Reading a minibinder's interface, side chain by side chain

The starting design is a 64-residue minibinder that lays its five strands against the strands and neighboring helical surface of its target, a transferrin-binding protein B C-lobe/N-lobe beta barrel domain-containing protein from a Loktanella species.

The target sequence, which may be one domain of that protein: MSYADISSQAQNIAAIIDNDTPIATADIPTSGSSRYSGVILFVDQAETGVLFGQTNIDVSFGTNTATGQVGDFVYAEQVTDEDADLPTVRGQLTLDDGIIDRTAGSGDAQIVGELNGTLTPSTEMFGINSGTTTSIATSFEAVLLEDSLLGLADGSATGGSTSVDIAGILVAEEN

The starting binder: MEKIENAKPIKMNFKGKKRTLYIKITADDEEVELIAIDEDGYELEFTFTKDGNLKAIFRNLKEL

Folding the sequences together gives this model.
């Protein structure tokens, strides 16, 4: 997957979110489910580079649960050829303990959980050496919009003796 | 600032604290911006263009 592919994906989803409206908590469905597909971007505290992941989030309104996974990771520090495949990062994250918080204020985050997992970069990532098993541990919160999902992740990446703060933005459209 | 004009104010737990974050997601023919800025000077921003310009900011201005 190239920078151009991710840029095109993000442009399409961002345009949807730009024109979308948050769902008031009282208006969140009480049954059924929705699936969201999109991208998450992570940056480290030293601004070394950007980690891109493909996201799928499933929200079950009848059970007040959210599940999901993030995979197909690539990493970029400097892009000189936007059509070239970016270095891959193996592994995936899962949305753990995902719930719908029906006590949230309208426009506040209604989905709460954690994005956790282990990644193995094919290049140096966030200052962590190539091939190092890297633990990702983040808190995750998201807002349901009428046609899309907007989330934030906050936590750390730990590999070997290196630990670095990371933060990310998730943008996704309803399928 | 103009970056946060028309931003969506969202309350969430972030950086160990319940915060109001001003989140702006925009796209046009030239660039995509994904921005989250809180009332205390936290900034998370991703900006990228079709010709490969990628900018990412992860900053807490109170620590400056």
């Amino acid at each position: 997957m190239s920078y151009a592919d991710i840029s095109s994906q993000a442009q399409n989803i961002a345009a949807i979110i730009d024109n979308d409206t948050p769902i008031a908590t009282a208006d969140i469905p009480t049954s059924g489910s929705s699936r969201y597909s999109g991208v998450i971007l992570f940056v480290d505290q030293a601004e070394t580079g950007v980690l891109f992941g493909q996201t799928n989030i499933d929200v079950s309104f009848g059970t007040n649960t959210a599940t999901g996974q993030v995979g197909d990771f690539v990493y970029a520090e400097q892009v000189t050829d936007e059509d070239a495949d970016l270095p891959t990062v193996r592994g995936q994250l899962t949305l753990d303990d995902g719930i719908i918080d029906r006590t949230a204020g309208s426009g506040d985050a209604q989905i709460v959980g954690e994005l956790n997992g282990t990644l193995t970069p094919s290049t140096e990532m966030f200052g962590i050496n190539s091939g190092t098993t890297t633990s990702i541990a983040t808190s995750f919160e998201a807002v349901l919009l009428e046609d899309s999902l907007l989330g934030l992740a906050d936590g750390s990446a730990t590999g070997g003796s290196t630990s670095v703060d990371i933060a990310g933005i998730l943008v996704a459209e309803e399928n | 600032m103009e970056k946060i004009e028309n931003a969506k104010p969202i309350k969430m737990n972030f950086k160990g604290k319940k915060r109001t974050l001003y989140i702006k997601i925009t796209a046009d023919d030239e660039e995509v911006e994904l921005i989250a800025i809180d009332e205390d000077g936290y900034e998370l921003e991703f900006t990228f263009t079709k010709d490969g310009n990628l900018k990412a900011i992860f900053r807490n201005l109170k620590e400056l």

In the middle of the interface, the binder's Leu44, Phe46 and Phe48 cover a hydrophobic stretch of the target that includes Ile169, Val43, Leu41 and Tyr3. The binder's first strand and the loop after it meet a more acidic region, made up of the target's Asp108, Glu141 and Asp154.

Every structure and effect described here is computed rather than measured. Each step mutates the working design, meaning the best one so far, and mutations carry forward only if they improve the prediction.

The first step is L44S, in the binder's fourth strand. With it in place, predicted binding is far weaker than for the starting design. Leu44 rests on the target's Ala167, Gly168 and Ile169, whereas the small, polar serine finds no lasting contact. This patch probably needs a nonpolar side chain long enough to cover it, and leucine stays.

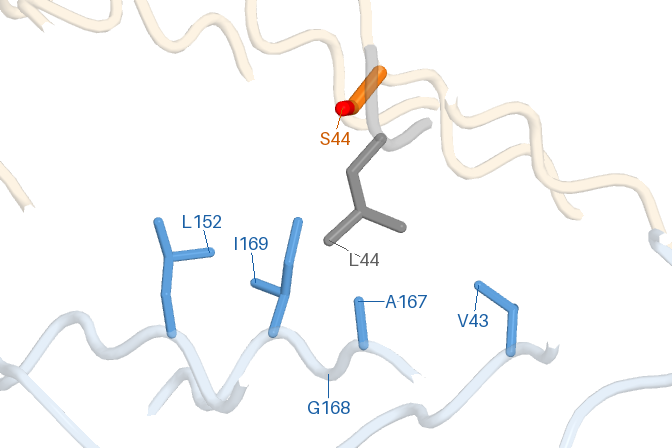
L44S, with the old side chain in gray, the new one in orange and target residues, including Ala167, Gly168 and Ile169, in blue. The close-ups each come from a single predicted structure, whose polar contacts are dashed; some don't hold up in repeat predictions, and the text doesn't count them.

When F48W/D51Y is modeled, the complex is greatly destabilized. Tryptophan at binder position 48 meets the target's Tyr3 and Leu41, as phenylalanine does. In the following loop, Asp51 only grazes the target's Glu82, and tyrosine there has no steady partner. This step alone cannot say which mutation does the damage.

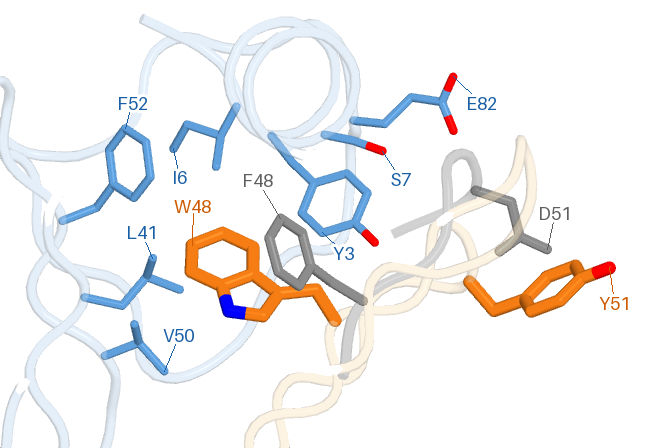
F48W/D51Y near the target's Tyr3, Leu41, Phe52 and Glu82.

As a variant of the working design, V32I/N53R is predicted to be a weaker binder. The larger isoleucine shifts its contacts along the target helix, from Ala10 and Gln11 to Ser7 and Ala10. Binder position 53 hydrogen bonds to the target's Tyr3 through its backbone, so arginine keeps that bond. Elsewhere, the binder's Leu34 and Leu54 lose hold of target Leu41 and Tyr3 respectively, which may contribute.

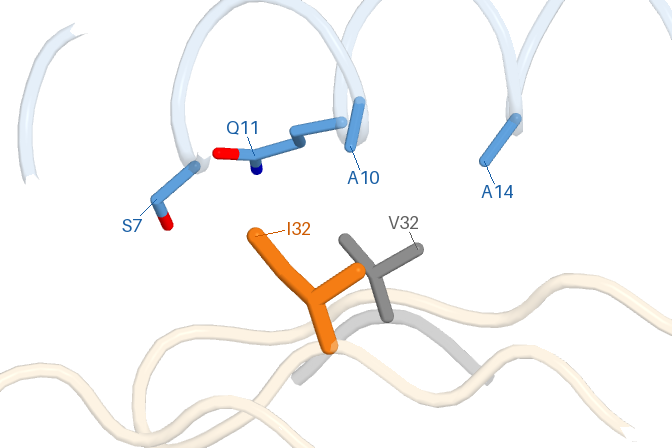
V32I beside the target's Ser7, Ala10, Gln11 and Ala14.

With L54I in place, computed binding is about the same as for the working design. Both isomers sit in the binder's fifth strand against the target's Tyr3, Val50 and Phe52, suggesting that this patch cares little where the side chain branches. Without a gain, leucine is retained.

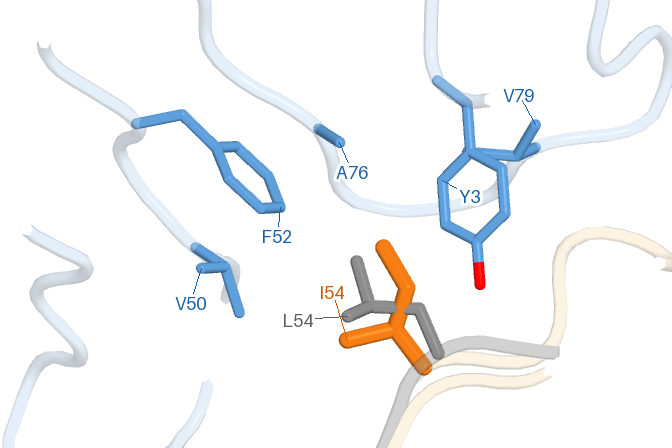
L54I among the target's Tyr3, Val50 and Phe52.

When F48W is modeled alone, the complex is strongly destabilized. Tryptophan still touches the target's Tyr3 but loses Leu41, so its larger ring system probably fits poorly in the space phenylalanine occupies. This mutation would be enough to account for the earlier F48W/D51Y result, though the effect of D51Y remains unknown.

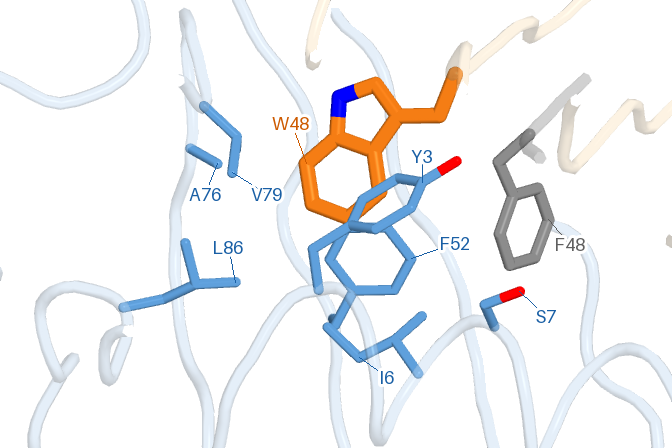
F48W with the target's Tyr3, Ile6, Ser7 and Phe52.

The I25F/A56G variant is expected to bind more weakly than the working design. Phe25 keeps the contacts with target Ala14, Ile17 and Leu150 and reaches Ile169 and Val171 too. Gly56, however, lacks the methyl group that rests on target Val43, and the binder's Leu34 parts from target Leu41. Crowding at one site or a gap at the other could be responsible.

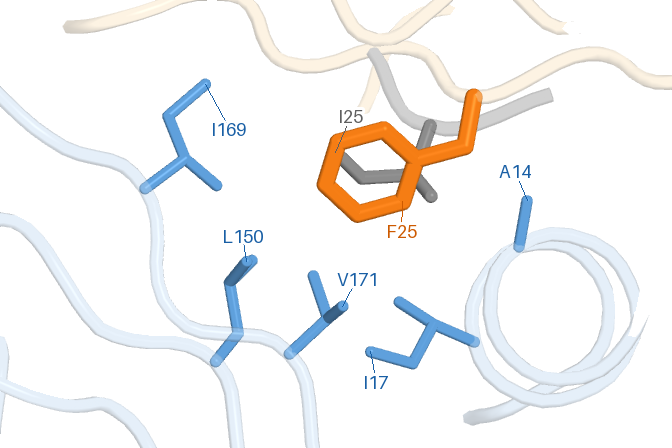
I25F among the target's Ala14, Ile17, Leu150, Ile169 and Val171.

With D28E in place, predicted binding is essentially unchanged. The backbone of binder Asp28 hydrogen bonds to the target's Gln11, while glutamate makes no persistent contact. Next door, the binder's Ala27 picks up target Ala15, so the lost bond may be either minor or compensated. Aspartate stays.

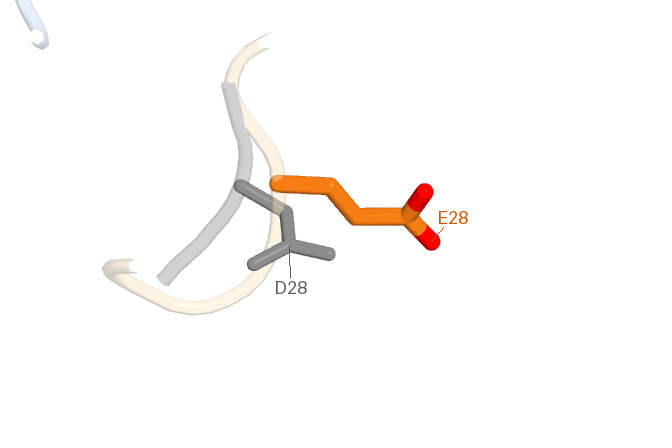
D28E, with no target residue close enough to be drawn.

When A56D is modeled, the complex is much less stable. Alanine tucks against the target's Val43, and aspartate gives up that contact without finding another. A carboxylate is costly to strip of water, and a valine offers nothing in return, which likely explains the loss.

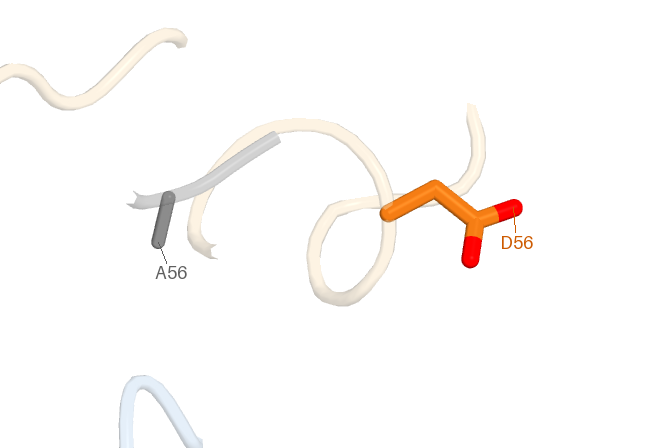
A56D, with the old binder laid onto the new pose and no target residue near enough to show.

As a variant of the working design, G52D/L54S is a far weaker binder in the prediction. Gly52 only brushes the target, while Asp52 makes a backbone hydrogen bond to target Gln78. Ser54 bonds backbone to backbone with target Glu77, but abandons leucine's patch on Tyr3, Val50 and Phe52. The new bonds seem a poor trade for that packing, although losing glycine's flexibility could also matter.

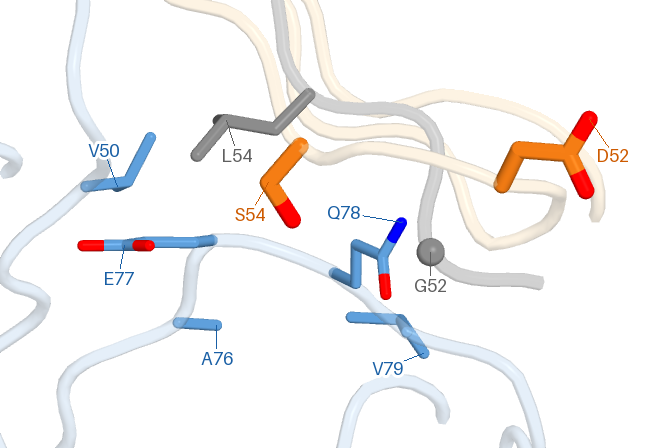
G52D/L54S near the target's Val50, Glu77 and Gln78, with the old binder laid onto the new pose.

With F46L/A56N in place, modeled binding is weaker. Leu46 holds on to the target's Leu41, Val43 and Val50 but misses Phe42 and Ile169, which the phenyl ring reaches. Asn56 keeps target Val43, adds Val50 and hydrogen bonds to the backbone of Glu47. Reduced coverage at position 46 is a plausible cause, but the two mutations are not tested separately.

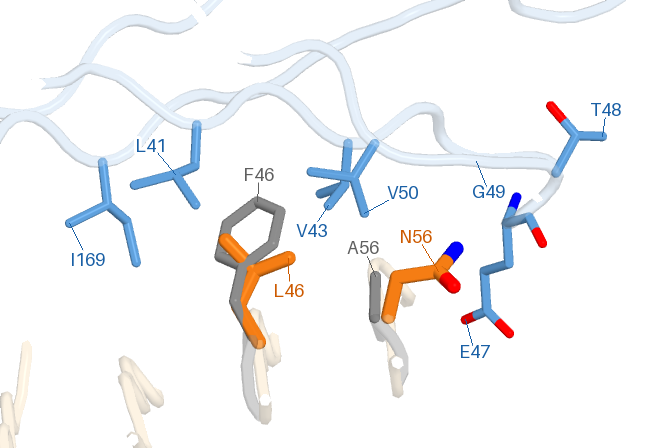
F46L/A56N against the target's Leu41, Val43, Glu47, Val50 and Ile169.

When F46Y is modeled, the complex is sharply destabilized. Tyrosine retains all of phenylalanine's partners and adds hydrogen bonds to the target backbone at Leu41, Val43 and Ala167, so the local contacts do not explain the result. Burying the hydroxyl may cost more than those bonds repay, or it may nudge the binder, whose Met12, Ile25 and Val32 all lose some packing.

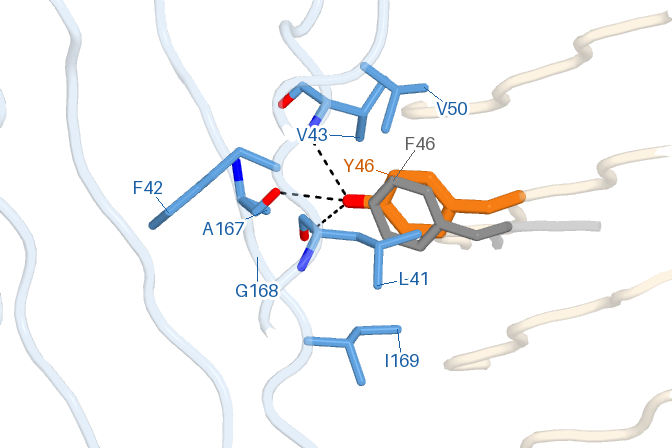
F46Y with the target's Leu41, Phe42, Val43, Ala167 and Ile169.

The I25L variant is predicted to be a weaker binder than the working design. Leucine touches the target's Ala14, Ile17 and Leu150, as isoleucine does, and adds Val171. Again the contacts offer no explanation. One possibility is that isoleucine, branched close to the backbone, suits the binder's second strand better than either leucine or the earlier phenylalanine.

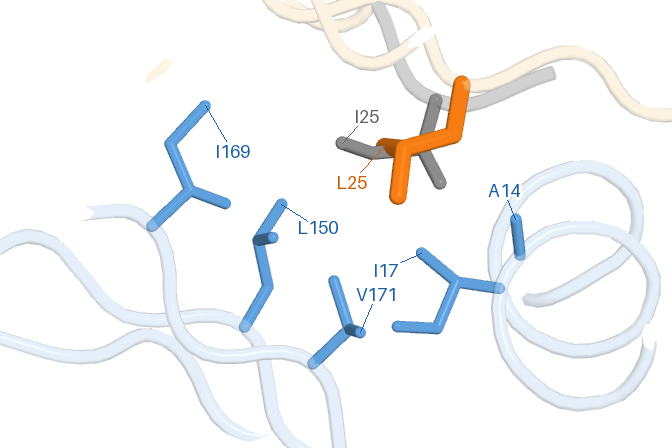
I25L among the target's Ala14, Ile17, Leu150 and Val171.

With L44H/I57V in place, predicted binding is far weaker, and the binder cannot be placed reliably enough to read its contacts. In the working design, Ile57 only skims the target's Val43 and Glu47, while Leu44 covers target Ala167 through Ile169. Given the L44S result, the polar histidine is the likelier culprit, though it is not isolated here.

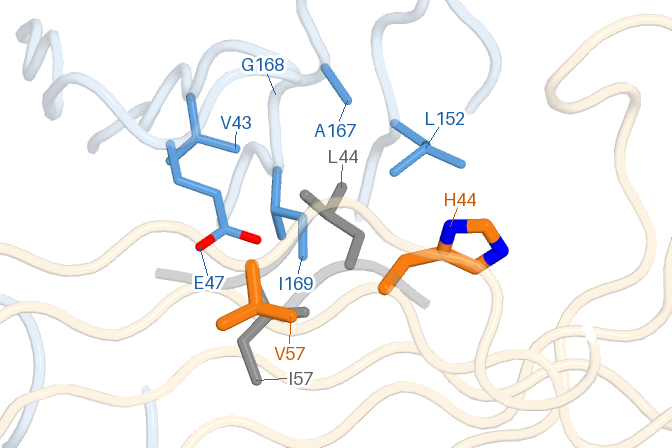
L44H/I57V with the target's Val43, Glu47, Ala167 and Ile169.

When K11W/L34K is modeled, the complex is severely destabilized, and its arrangement is again uncertain. The binder's Lys11 hydrogen bonds to target Asp108 and Ala109 through its backbone, which tryptophan could in principle also do. L34K puts a charge where the binder meets the target's hydrophobic Leu41. That looks harder to accommodate, but either mutation could contribute.

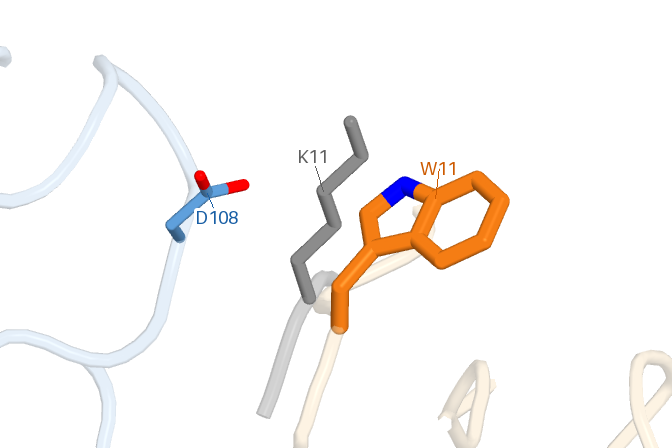
K11W beside the target's Asp108, with the variant laid onto the earlier design's pose.

As a variant of the working design, L54Y is computed to bind about equally well. Tyrosine keeps the target's Tyr3 and Val50, trades Phe52 for Glu77, and hydrogen bonds to the backbone of Ala76 and Glu77. Meanwhile the binder's first strand loses some contacts and gains others. Position 54 appears to accept various large side chains, and leucine remains.

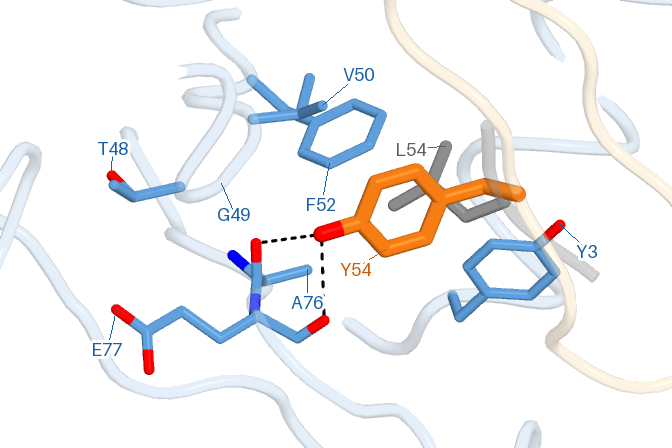
L54Y near the target's Tyr3, Val50, Ala76 and Glu77.

With K15R/N60H in place, predicted binding is stronger than for the working design. Both positions lie in binder loops, and their contacts do not account for the gain. Lys15 forms a salt bridge and a backbone hydrogen bond with the target's Asp154, which Arg15 only grazes in this structure, and neither residue at position 60 engages the target steadily. The pair carries forward together as the new working design.

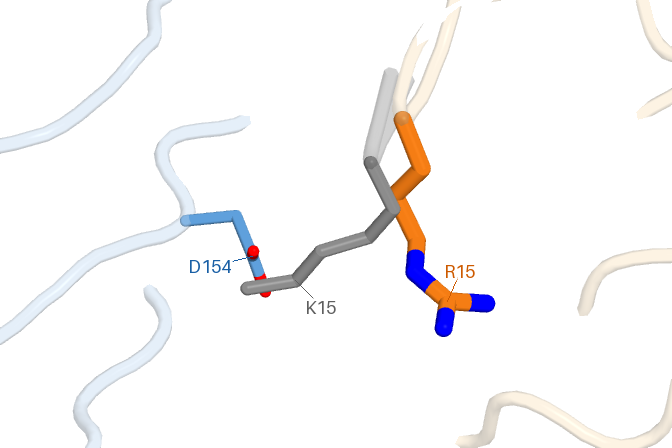
K15R beside the target's Asp154, with the old binder laid onto the new pose.

When L34F/F48L is modeled on this new background, the stability of the complex is about the same. Phe34 extends beyond the target's Leu41 to Ala10, Ile169 and Val171. Leu48 lets go of target Leu41 while keeping Tyr3, Ser7 and Phe52. Growth at one position may offset shrinkage at the other, and neither mutation is kept.

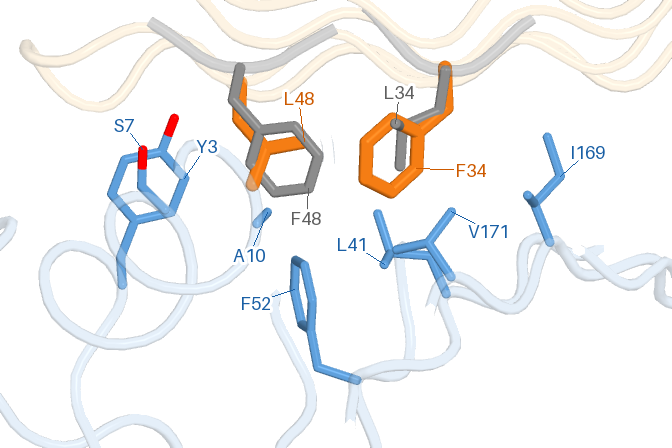
L34F/F48L among the target's Tyr3, Ala10, Leu41, Phe52 and Ile169.

As a variant of the working design, K8L is predicted to be a stronger binder. Lysine, in the binder's first strand, hydrogen bonds to the target backbone at Ile17 and Asp20, whereas leucine settles against the target's Pro22. A nonpolar contact with the proline ring may be worth more than hydrogen bonds for which water competes. K8L is carried forward.

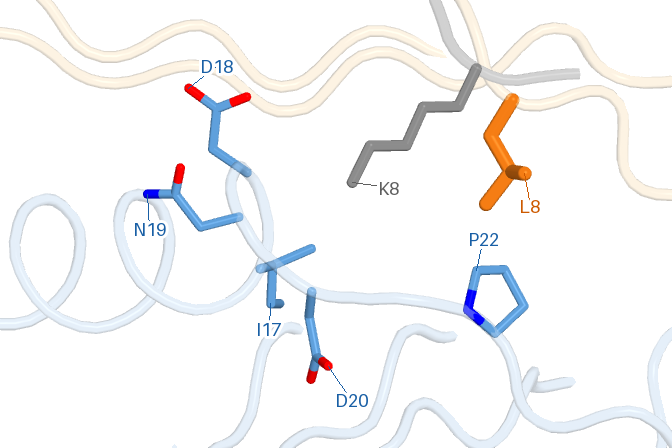
K8L near the target's Ile17, Asp20 and Pro22.

The best design overall is K8L/K15R/N60H, which has a confidently modeled interface and is predicted to bind better than the start. In its structure, the binder's Arg15 forms salt bridges with target Asp154 and Asp165, and its His60 hydrogen bonds to Asp165. These bonds might explain the benefit of the loop mutations, but they are absent when that pair is first modeled, so the explanation is tentative.

The final binder: MEKIENALPIKMNFRGKKRTLYIKITADDEEVELIAIDEDGYELEFTFTKDGNLKAIFRHLKEL

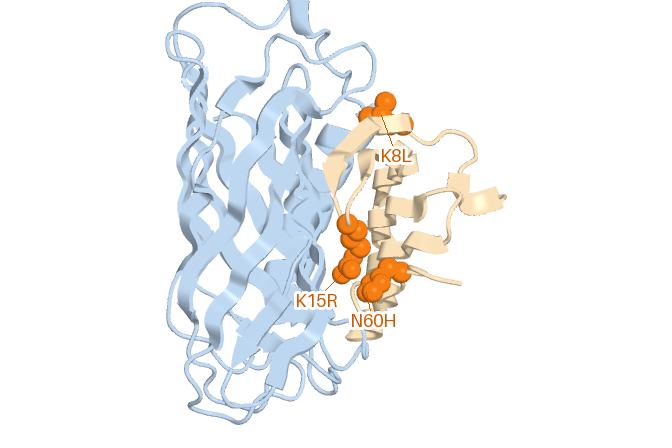
The whole final complex, with the target in pale blue, the binder in pale orange and the side chains of K8L/K15R/N60H as orange spheres.

For this target, the predictions favor a closely fitted hydrophobic center. The binder does best with Leu44 over target Ala167 through Ile169, Phe46 over target Leu41, Val43 and Val50, and Phe48 beside target Tyr3. Leucine at 48 is tolerated in combination with phenylalanine at 34. Around that center, the preferred binder residues are isoleucine at 25, a nonpolar side chain at 34, a small alanine at 56, and leucine, isoleucine or tyrosine at 54.

At the rim, the predictions favor binder Leu8 against the target's Pro22, and Arg15 together with His60 near the target's acidic Asp154 and Asp165. They disfavor polar replacements at 44, aspartate at 56, tyrosine at 46 and tryptophan at 48. Extra contacts in the center are no guarantee of better predicted binding, and the gains here come from leaving that center intact and adjusting its edges.